# Shaping a nanobody against pyrimidine/purine nucleoside phosphorylase

Our target is a bacterial pyrimidine/purine nucleoside phosphorylase.

Here is its sequence: MSEPTSTYANVTLDPRANVYFDGKCVSHNFHLADGTRKSAGVILPATLNFGTVAPEVMELHSGACRVRLAGGEDWTSYGAGDSFSVPGDSSFDIEVTEAVSYVCHYG

And here is the nanobody we start from: DVQLQASGGGSVQAGGSLRLSCVASQNLNSFDNMGWYRQVPGSQRERVALIQGRTTEYAGSVEGRFTISRDNAKNSIYLQMNNLKPEDSAVYYCRAVGGPSYWGQGTQVTVSS

Co-folded model of the target and the binder:
Amino acid sequence: MSEPTSTYANVTLDPRANVYFDGKCVSHNFHLADGTRKSAGVILPATLNFGTVAPEVMELHSGACRVRLAGGEDWTSYGAGDSFSVPGDSSFDIEVTEAVSYVCHYG
Amino acid sequence: DVQLQASGGGSVQAGGSLRLSCVASQNLNSFDNMGWYRQVPGSQRERVALIQGRTTEYAGSVEGRFTISRDNAKNSIYLQMNNLKPEDSAVYYCRAVGGPSYWGQGTQVTVSS
């Protein structure tokens, strides 16, 4: 049985990509019909630090990584079908071992 | 690697104004979010102003008194602080976030009653 995947219909996609960390992370912002902003992207194998302003939920659709939130020492492993939450005004470290596809939810 | 240089702090009487500047070592076009934060000793940093594209947000304690702005040609963001109060005294830090996140070193603002 294949795992369920999210699909998004009737969205406004910004065709200009966000390119971070010399290409290790690439994403596109999109908006739902009600104006809600999200982003979809890929993180290639690397260890990176991301900052947040709004709280974020990182919803993973493929790949393998582990994540350590700012102020903590513990790494937690995640893969397809998993999500993790990051507080606003914070950061997280992510160690990607298999390229990750994700949707980021803000707010 | 981006470096942020904050300046413009100083001492001022209550009711006065200051303008903080934050200059980046490279252009800021790839940074979705830029903001000003402040911290008093013994407390956590608090966000006082945020600019994201054309949208701005402010902490309730500074709304109507502070204005954040951005000048991409000068790789800079600013915080205009009017009608300053003693409780606005803090070290002010600028921050840029665009995947990676960078902080400036801070500039002291002291408001005397």

Every structure and outcome we discuss is a computer prediction, and none has been tested at the bench.

## 1. D32E

We begin in the binder's CDR1, where D32 has no lasting contact with the target. D32E lengthens the side chain by one carbon. This variant is predicted to leave the binder about as able to bind as before.

E32 now rests against target R37 and forms a salt bridge with it, while binder V97 picks up target T52. Perhaps the bridge only repays the cost of ordering a flexible side chain. The starting design remains the current lead.

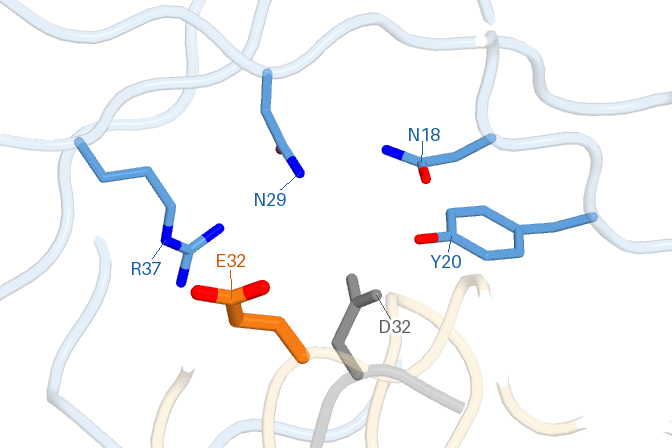
D32E beside target N18, Y20, N29 and R37, with the old side chain in gray, the new one in orange and the target's residues in blue. Only one of the repeated predictions is pictured each time, with dashes for its possible hydrogen bonds; the text follows the consensus of the predictions, so the two can differ.

## 2. L50D

In CDR2, L50 makes a hydrophobic contact with target V53, and we put an aspartate there. L50D: a far worse binder, by prediction.

The nanobody can no longer be placed reliably on the target. A charge pressed against valine would probably lose water and gain no partner. We keep L50.

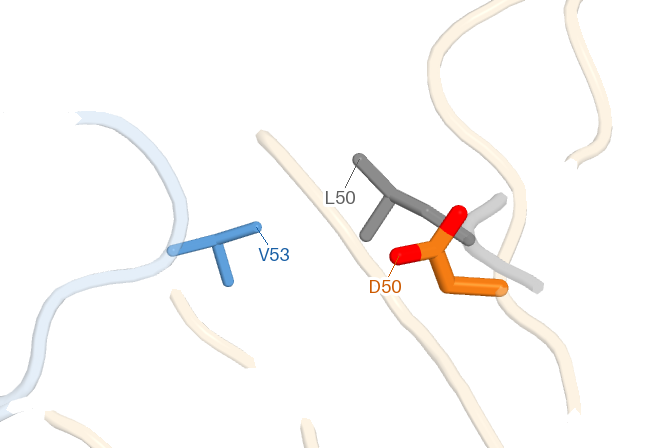
L50D, shown with target V53.

## 3. R95S

Now to CDR3, where R95 hydrogen-bonds to the backbone of target T52 and S90. So, R95S versus the current lead: the variant is predicted to bind far more weakly.

No dependable complex emerges. Serine can make hydrogen bonds, but it is probably too short to make these ones.

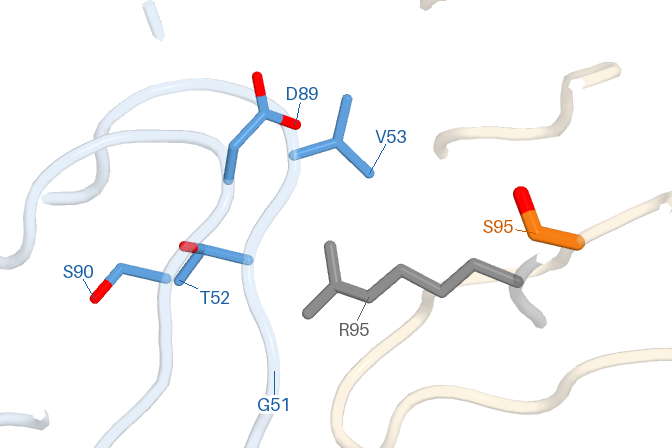
R95S, with target G51, T52, V53, D89 and S90.

## 4. R95Y

R95Y offers those same two backbone sites a larger, aromatic side chain. This variant is expected to show much weaker binding than the current lead.

Again the binding mode is uncertain. Size alone seems insufficient: one hydroxyl on a rigid ring is a poor copy of arginine's fan of hydrogen-bond donors. R95 stays.

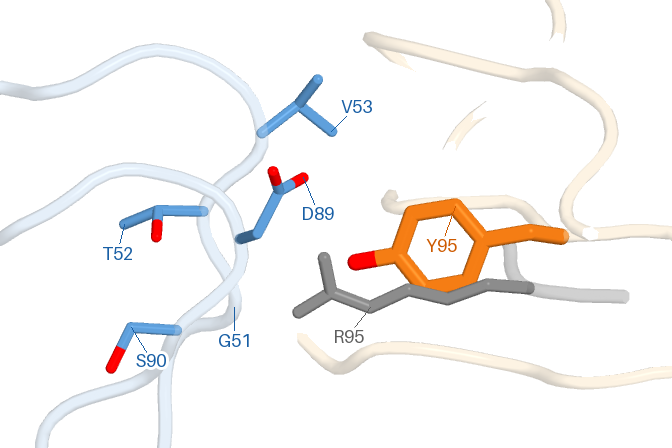
R95Y among target residues including T52, D89 and S90.

## 5. G98S

Further along CDR3, G98 just grazes target Y20, and G98S gives it a small side chain. The variant is predicted to leave this binder better able to bind the target.

Yet S98 also only grazes Y20. Meanwhile binder V97 loses its contact with target V53, and binder P100 its contact with target Y20. The contacts don't explain the gain, though replacing glycine may steady the loop. We carry G98S forward.

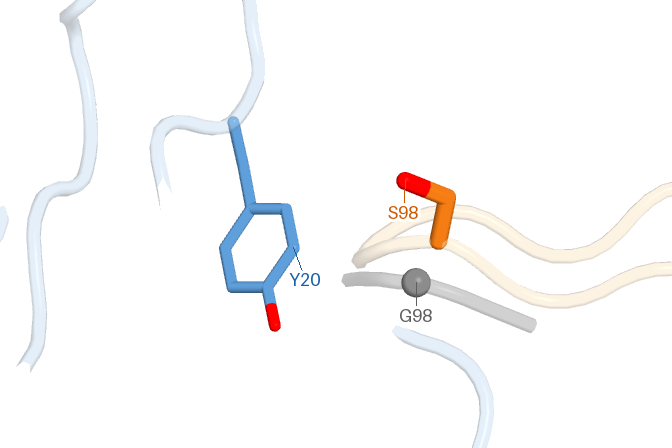
G98S next to target Y20.

## 6. V97S

Next door, binder V97 lies against target G51, and this change makes it smaller and polar. V97S: a much worse binder, as modelled.

The nanobody sits differently, with S97 only brushing target F21 and N49. Glycine leaves the target's strand exposed, and valine probably covers that patch in a way serine cannot. We keep the valine.

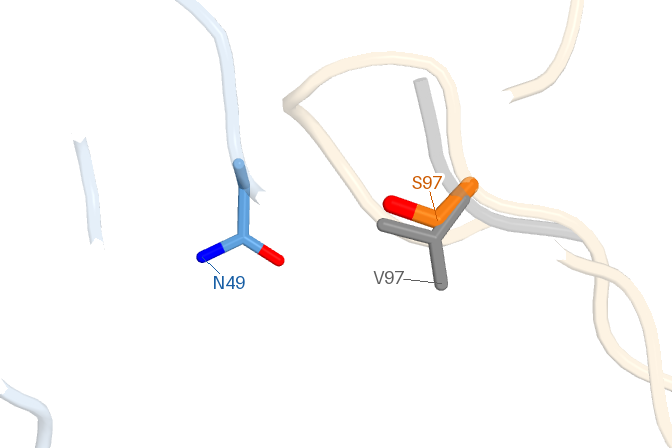
V97S near target N49, with the old binder laid onto the new pose.

## 7. R95G

R95G removes the side chain that reaches the backbone of target T52 and S90. So, this variant versus the current lead: we expect it to bind far more weakly.

There is no trustworthy arrangement to inspect. As with serine and tyrosine, losing arginine's hydrogen bonds is the likely cause.

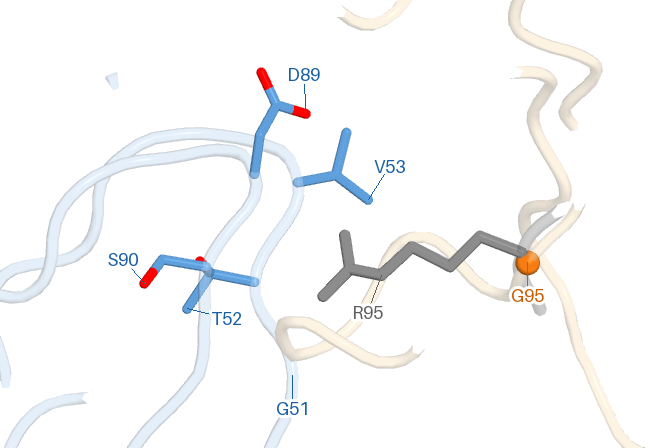
R95G laid onto the earlier design's pose, near target T52, D89 and S90.

## 8. S101R

S101, also in CDR3, makes only glancing contact with target G51. S101R makes it long and positively charged. The variant is predicted to show far weaker binding than the current lead.

The partners find no convincing fit. Arginine may be too bulky here, or its charge may sit badly near the binder's own R95.

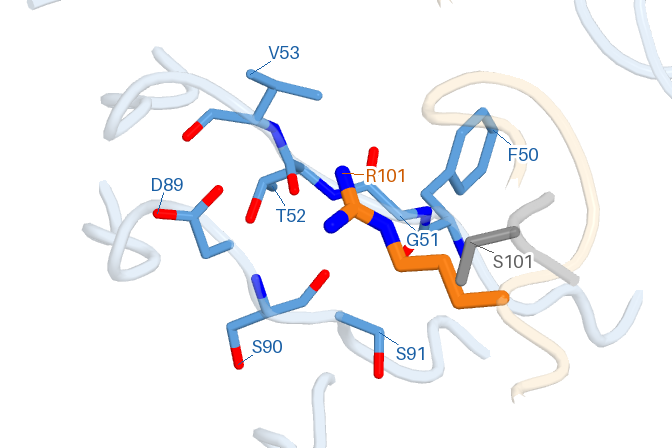
S101R laid onto the earlier design's pose, with target F50 to V53 and D89 to S91.

## 9. S101I

What about a hydrophobic residue at that light contact with target G51? The S101I variant is expected to leave the binder much less able to bind.

Its placement is unresolved too. Isoleucine is neutral, so charge cannot explain both results, and crowding becomes the more plausible common cause.

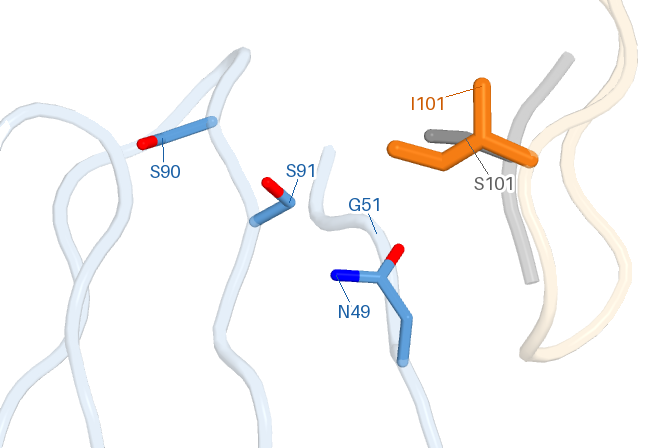
S101I, with target N49, G51, S90 and S91.

## 10. S101T

Staying beside target G51, we keep serine's hydroxyl and add one methyl group. S101T: a far worse predicted binder.

Even this variant has no well-defined place on the target. Serine's faint contact doesn't explain such sensitivity, but the loop's shape may leave no room for anything larger. S101 stays.

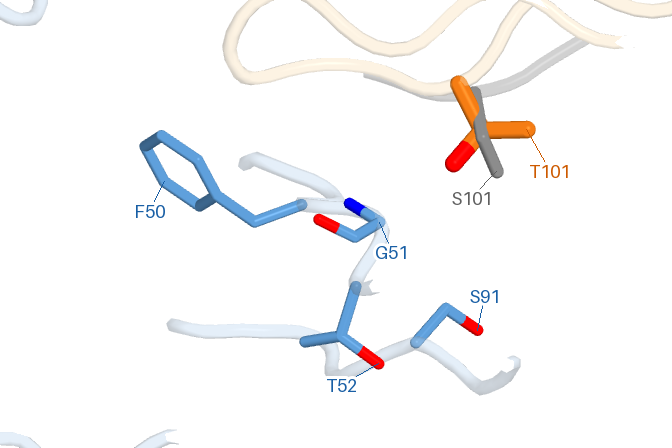
S101T, with target F50, G51, T52 and S91.

## 11. Q52W

Back in CDR2, Q52 has no consistent partner on the target, and Q52W introduces a broad aromatic ring. So, the variant versus the current lead: its computed binding is much weaker.

We get no reliable complex. With no contact to lose, the cause is unclear, though the rigid ring may be hard to accommodate.

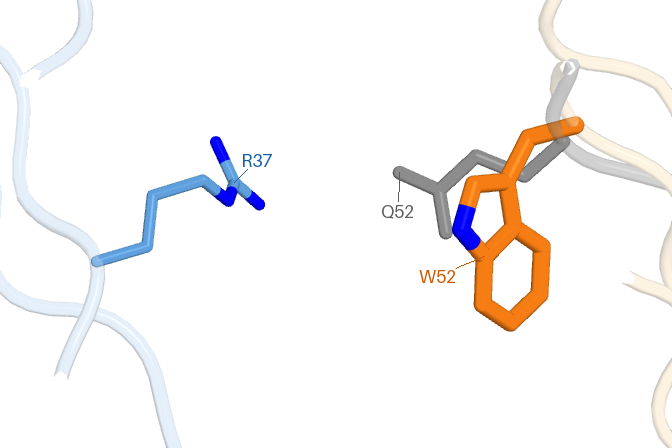
Q52W laid onto the earlier design's pose, beside target R37.

## 12. Q52R

Q52R replaces the same unengaged glutamine with a long, positive side chain. This variant is expected to show stronger binding than the current lead.

Now notice where R52 lands: close to target R37, a like charge, which hardly explains a gain. Arginines can stack their flat ends together, and a flexible chain may fit where tryptophan cannot, but that is conjecture. Q52R joins G98S in the current lead.

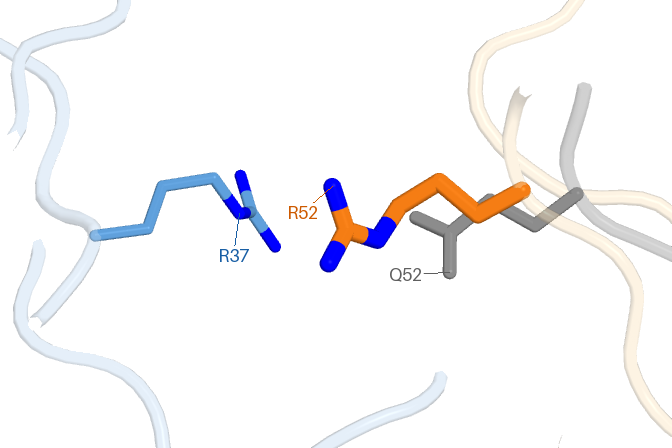
Q52R beside target R37.

## 13. R95D

R95D reverses the charge of the residue that bonds to the backbone of target T52 and S90. The variant is predicted to leave this binder far less able to bind.

No credible binding mode appears. Aspartate is short, lacks arginine's donors and may also be repelled by nearby target D89. We hold on to R95.

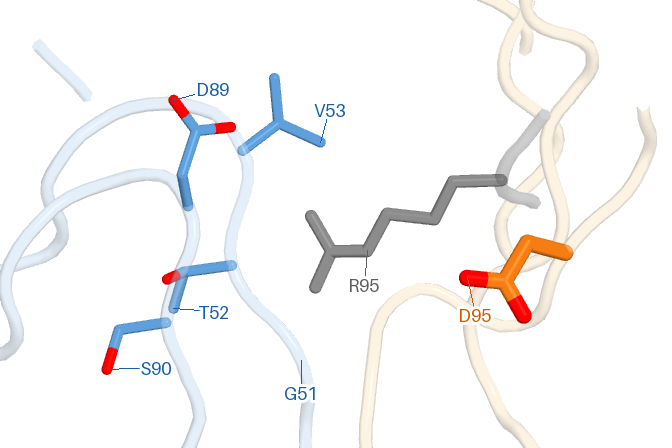
R95D, with target G51, T52, V53, D89 and S90.

## 14. S98R

We return to binder S98, which skims target Y20, and try arginine. S98R: essentially no change in predicted binding.

R98 lies against Y20 and hydrogen-bonds to the backbone of target V19, but those extra contacts bring no clear benefit. That fits the idea that simply replacing glycine is what matters here. The current lead keeps S98.

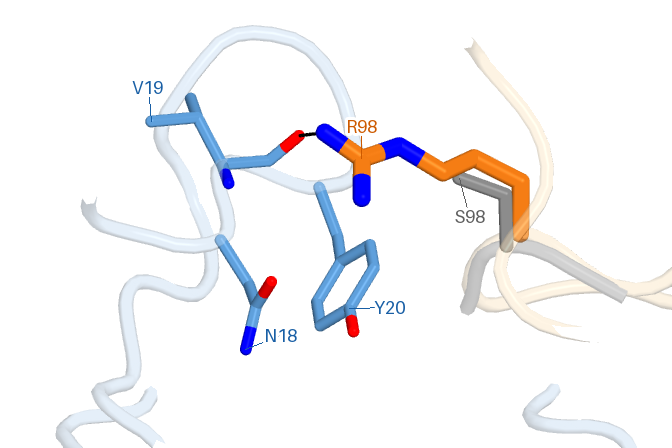
S98R, with target N18, V19 and Y20.

## 15. P100G

In CDR3, P100 rests on the ring of target F21. P100G swaps the most constrained residue for the most flexible. So, this variant versus the current lead: it is expected to bind far more weakly.

The nanobody has no clear docking position. Proline probably supplies both a nonpolar surface and a brace for the loop, and it stays.

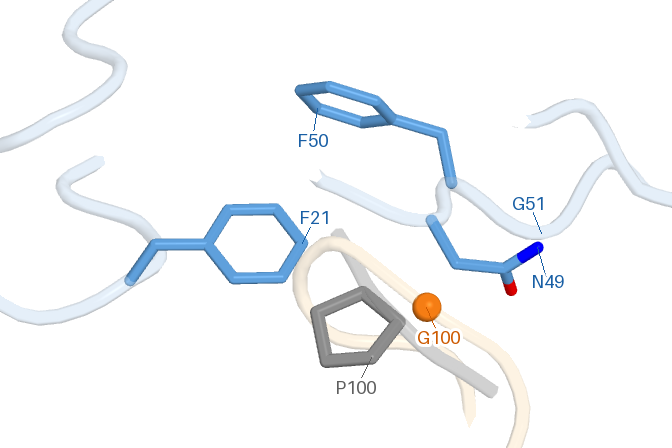
P100G laid onto the earlier design's pose, with target F21, N49, F50 and G51.

## 16. L50T

Binder L50 sits against target V53, and L50T makes it smaller and partly polar. The variant is predicted to show stronger binding than the current lead.

T50 touches the same valine, so the contacts alone don't explain the improvement. Unlike aspartate, threonine is uncharged and offers a methyl group, and it may fit more comfortably than leucine. We carry L50T forward.

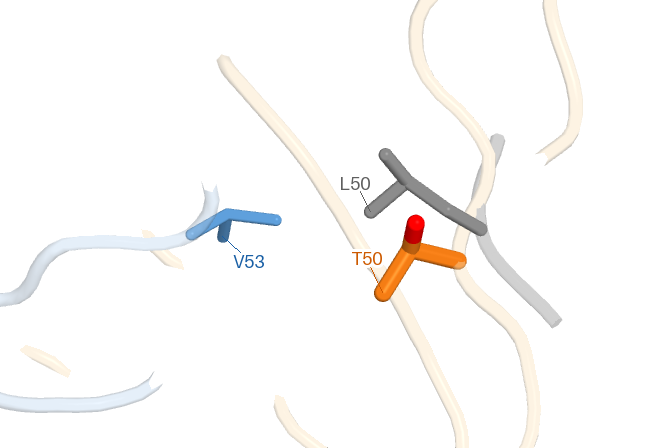
L50T, shown with target V53.

## 17. P100G with T50 in place

Binder P100 still leans on target F21, and we repeat P100G in the new background. The variant is expected to leave the binder much less able to bind.

This time the nanobody adopts a different pose, in which G100 has no persistent target contact. Proline's packing, its stiffness or both still seem necessary, so we keep it.

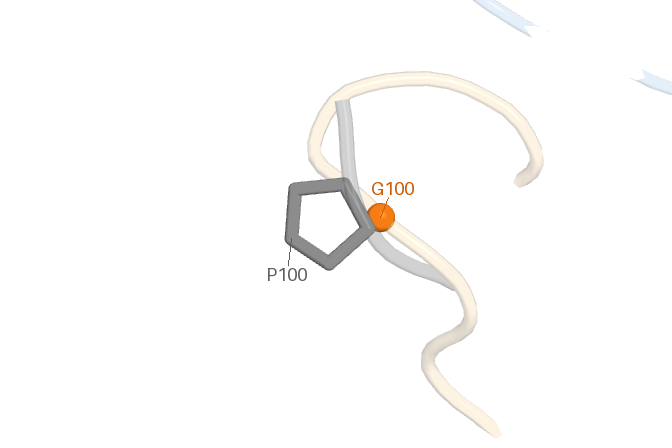
P100G, with the old binder laid onto the new pose and no target residue close enough to draw.

## What this target wants from a binder

Our best design combines L50T, Q52R and G98S. It is predicted to bind far better than the starting nanobody, and its interface is modelled with confidence.

Here is its sequence: DVQLQASGGGSVQAGGSLRLSCVASQNLNSFDNMGWYRQVPGSQRERVATIRGRTTEYAGSVEGRFTISRDNAKNSIYLQMNNLKPEDSAVYYCRAVSGPSYWGQGTQVTVSS

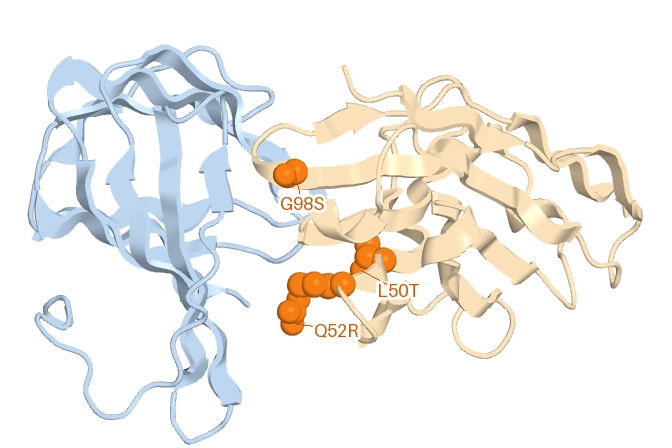
The whole final complex, with the target in pale blue, the binder in pale orange and the side chains from L50T, Q52R and G98S as orange spheres.

The predictions favor a CDR3 that grips the target's backbone. Binder R95 hydrogen-bonds to the main chain of target T52 and S90, and no replacement tried comes close. Binder G99 makes a backbone-to-backbone hydrogen bond with target G51. Around it, nonpolar side chains suit the surface, with binder V97 covering that glycine and binder P100 meeting target F21.

Outside that loop, binder N33 and T50 lie against target V53, and binder R52 rests on target R37 despite their like charges. Binder D32 now hydrogen-bonds to target Y20. From the framework, Y37 and R47 hold target D89 through a hydrogen bond and a salt bridge, respectively. Binder N33, Y37, R47 and G99 are never varied, so their importance is inferred from contacts alone.

On the binder, then, the predictions favor a small, uncharged threonine at 50, arginine at 52 and 95, and serine or arginine over glycine at 98. They argue against aspartate at 50, tryptophan at 52, serine at 97, glycine at 100 and enlarging the serine at 101. And they caution us against chasing contacts for their own sake, since an added salt bridge or hydrogen bond can leave predicted binding about where it was.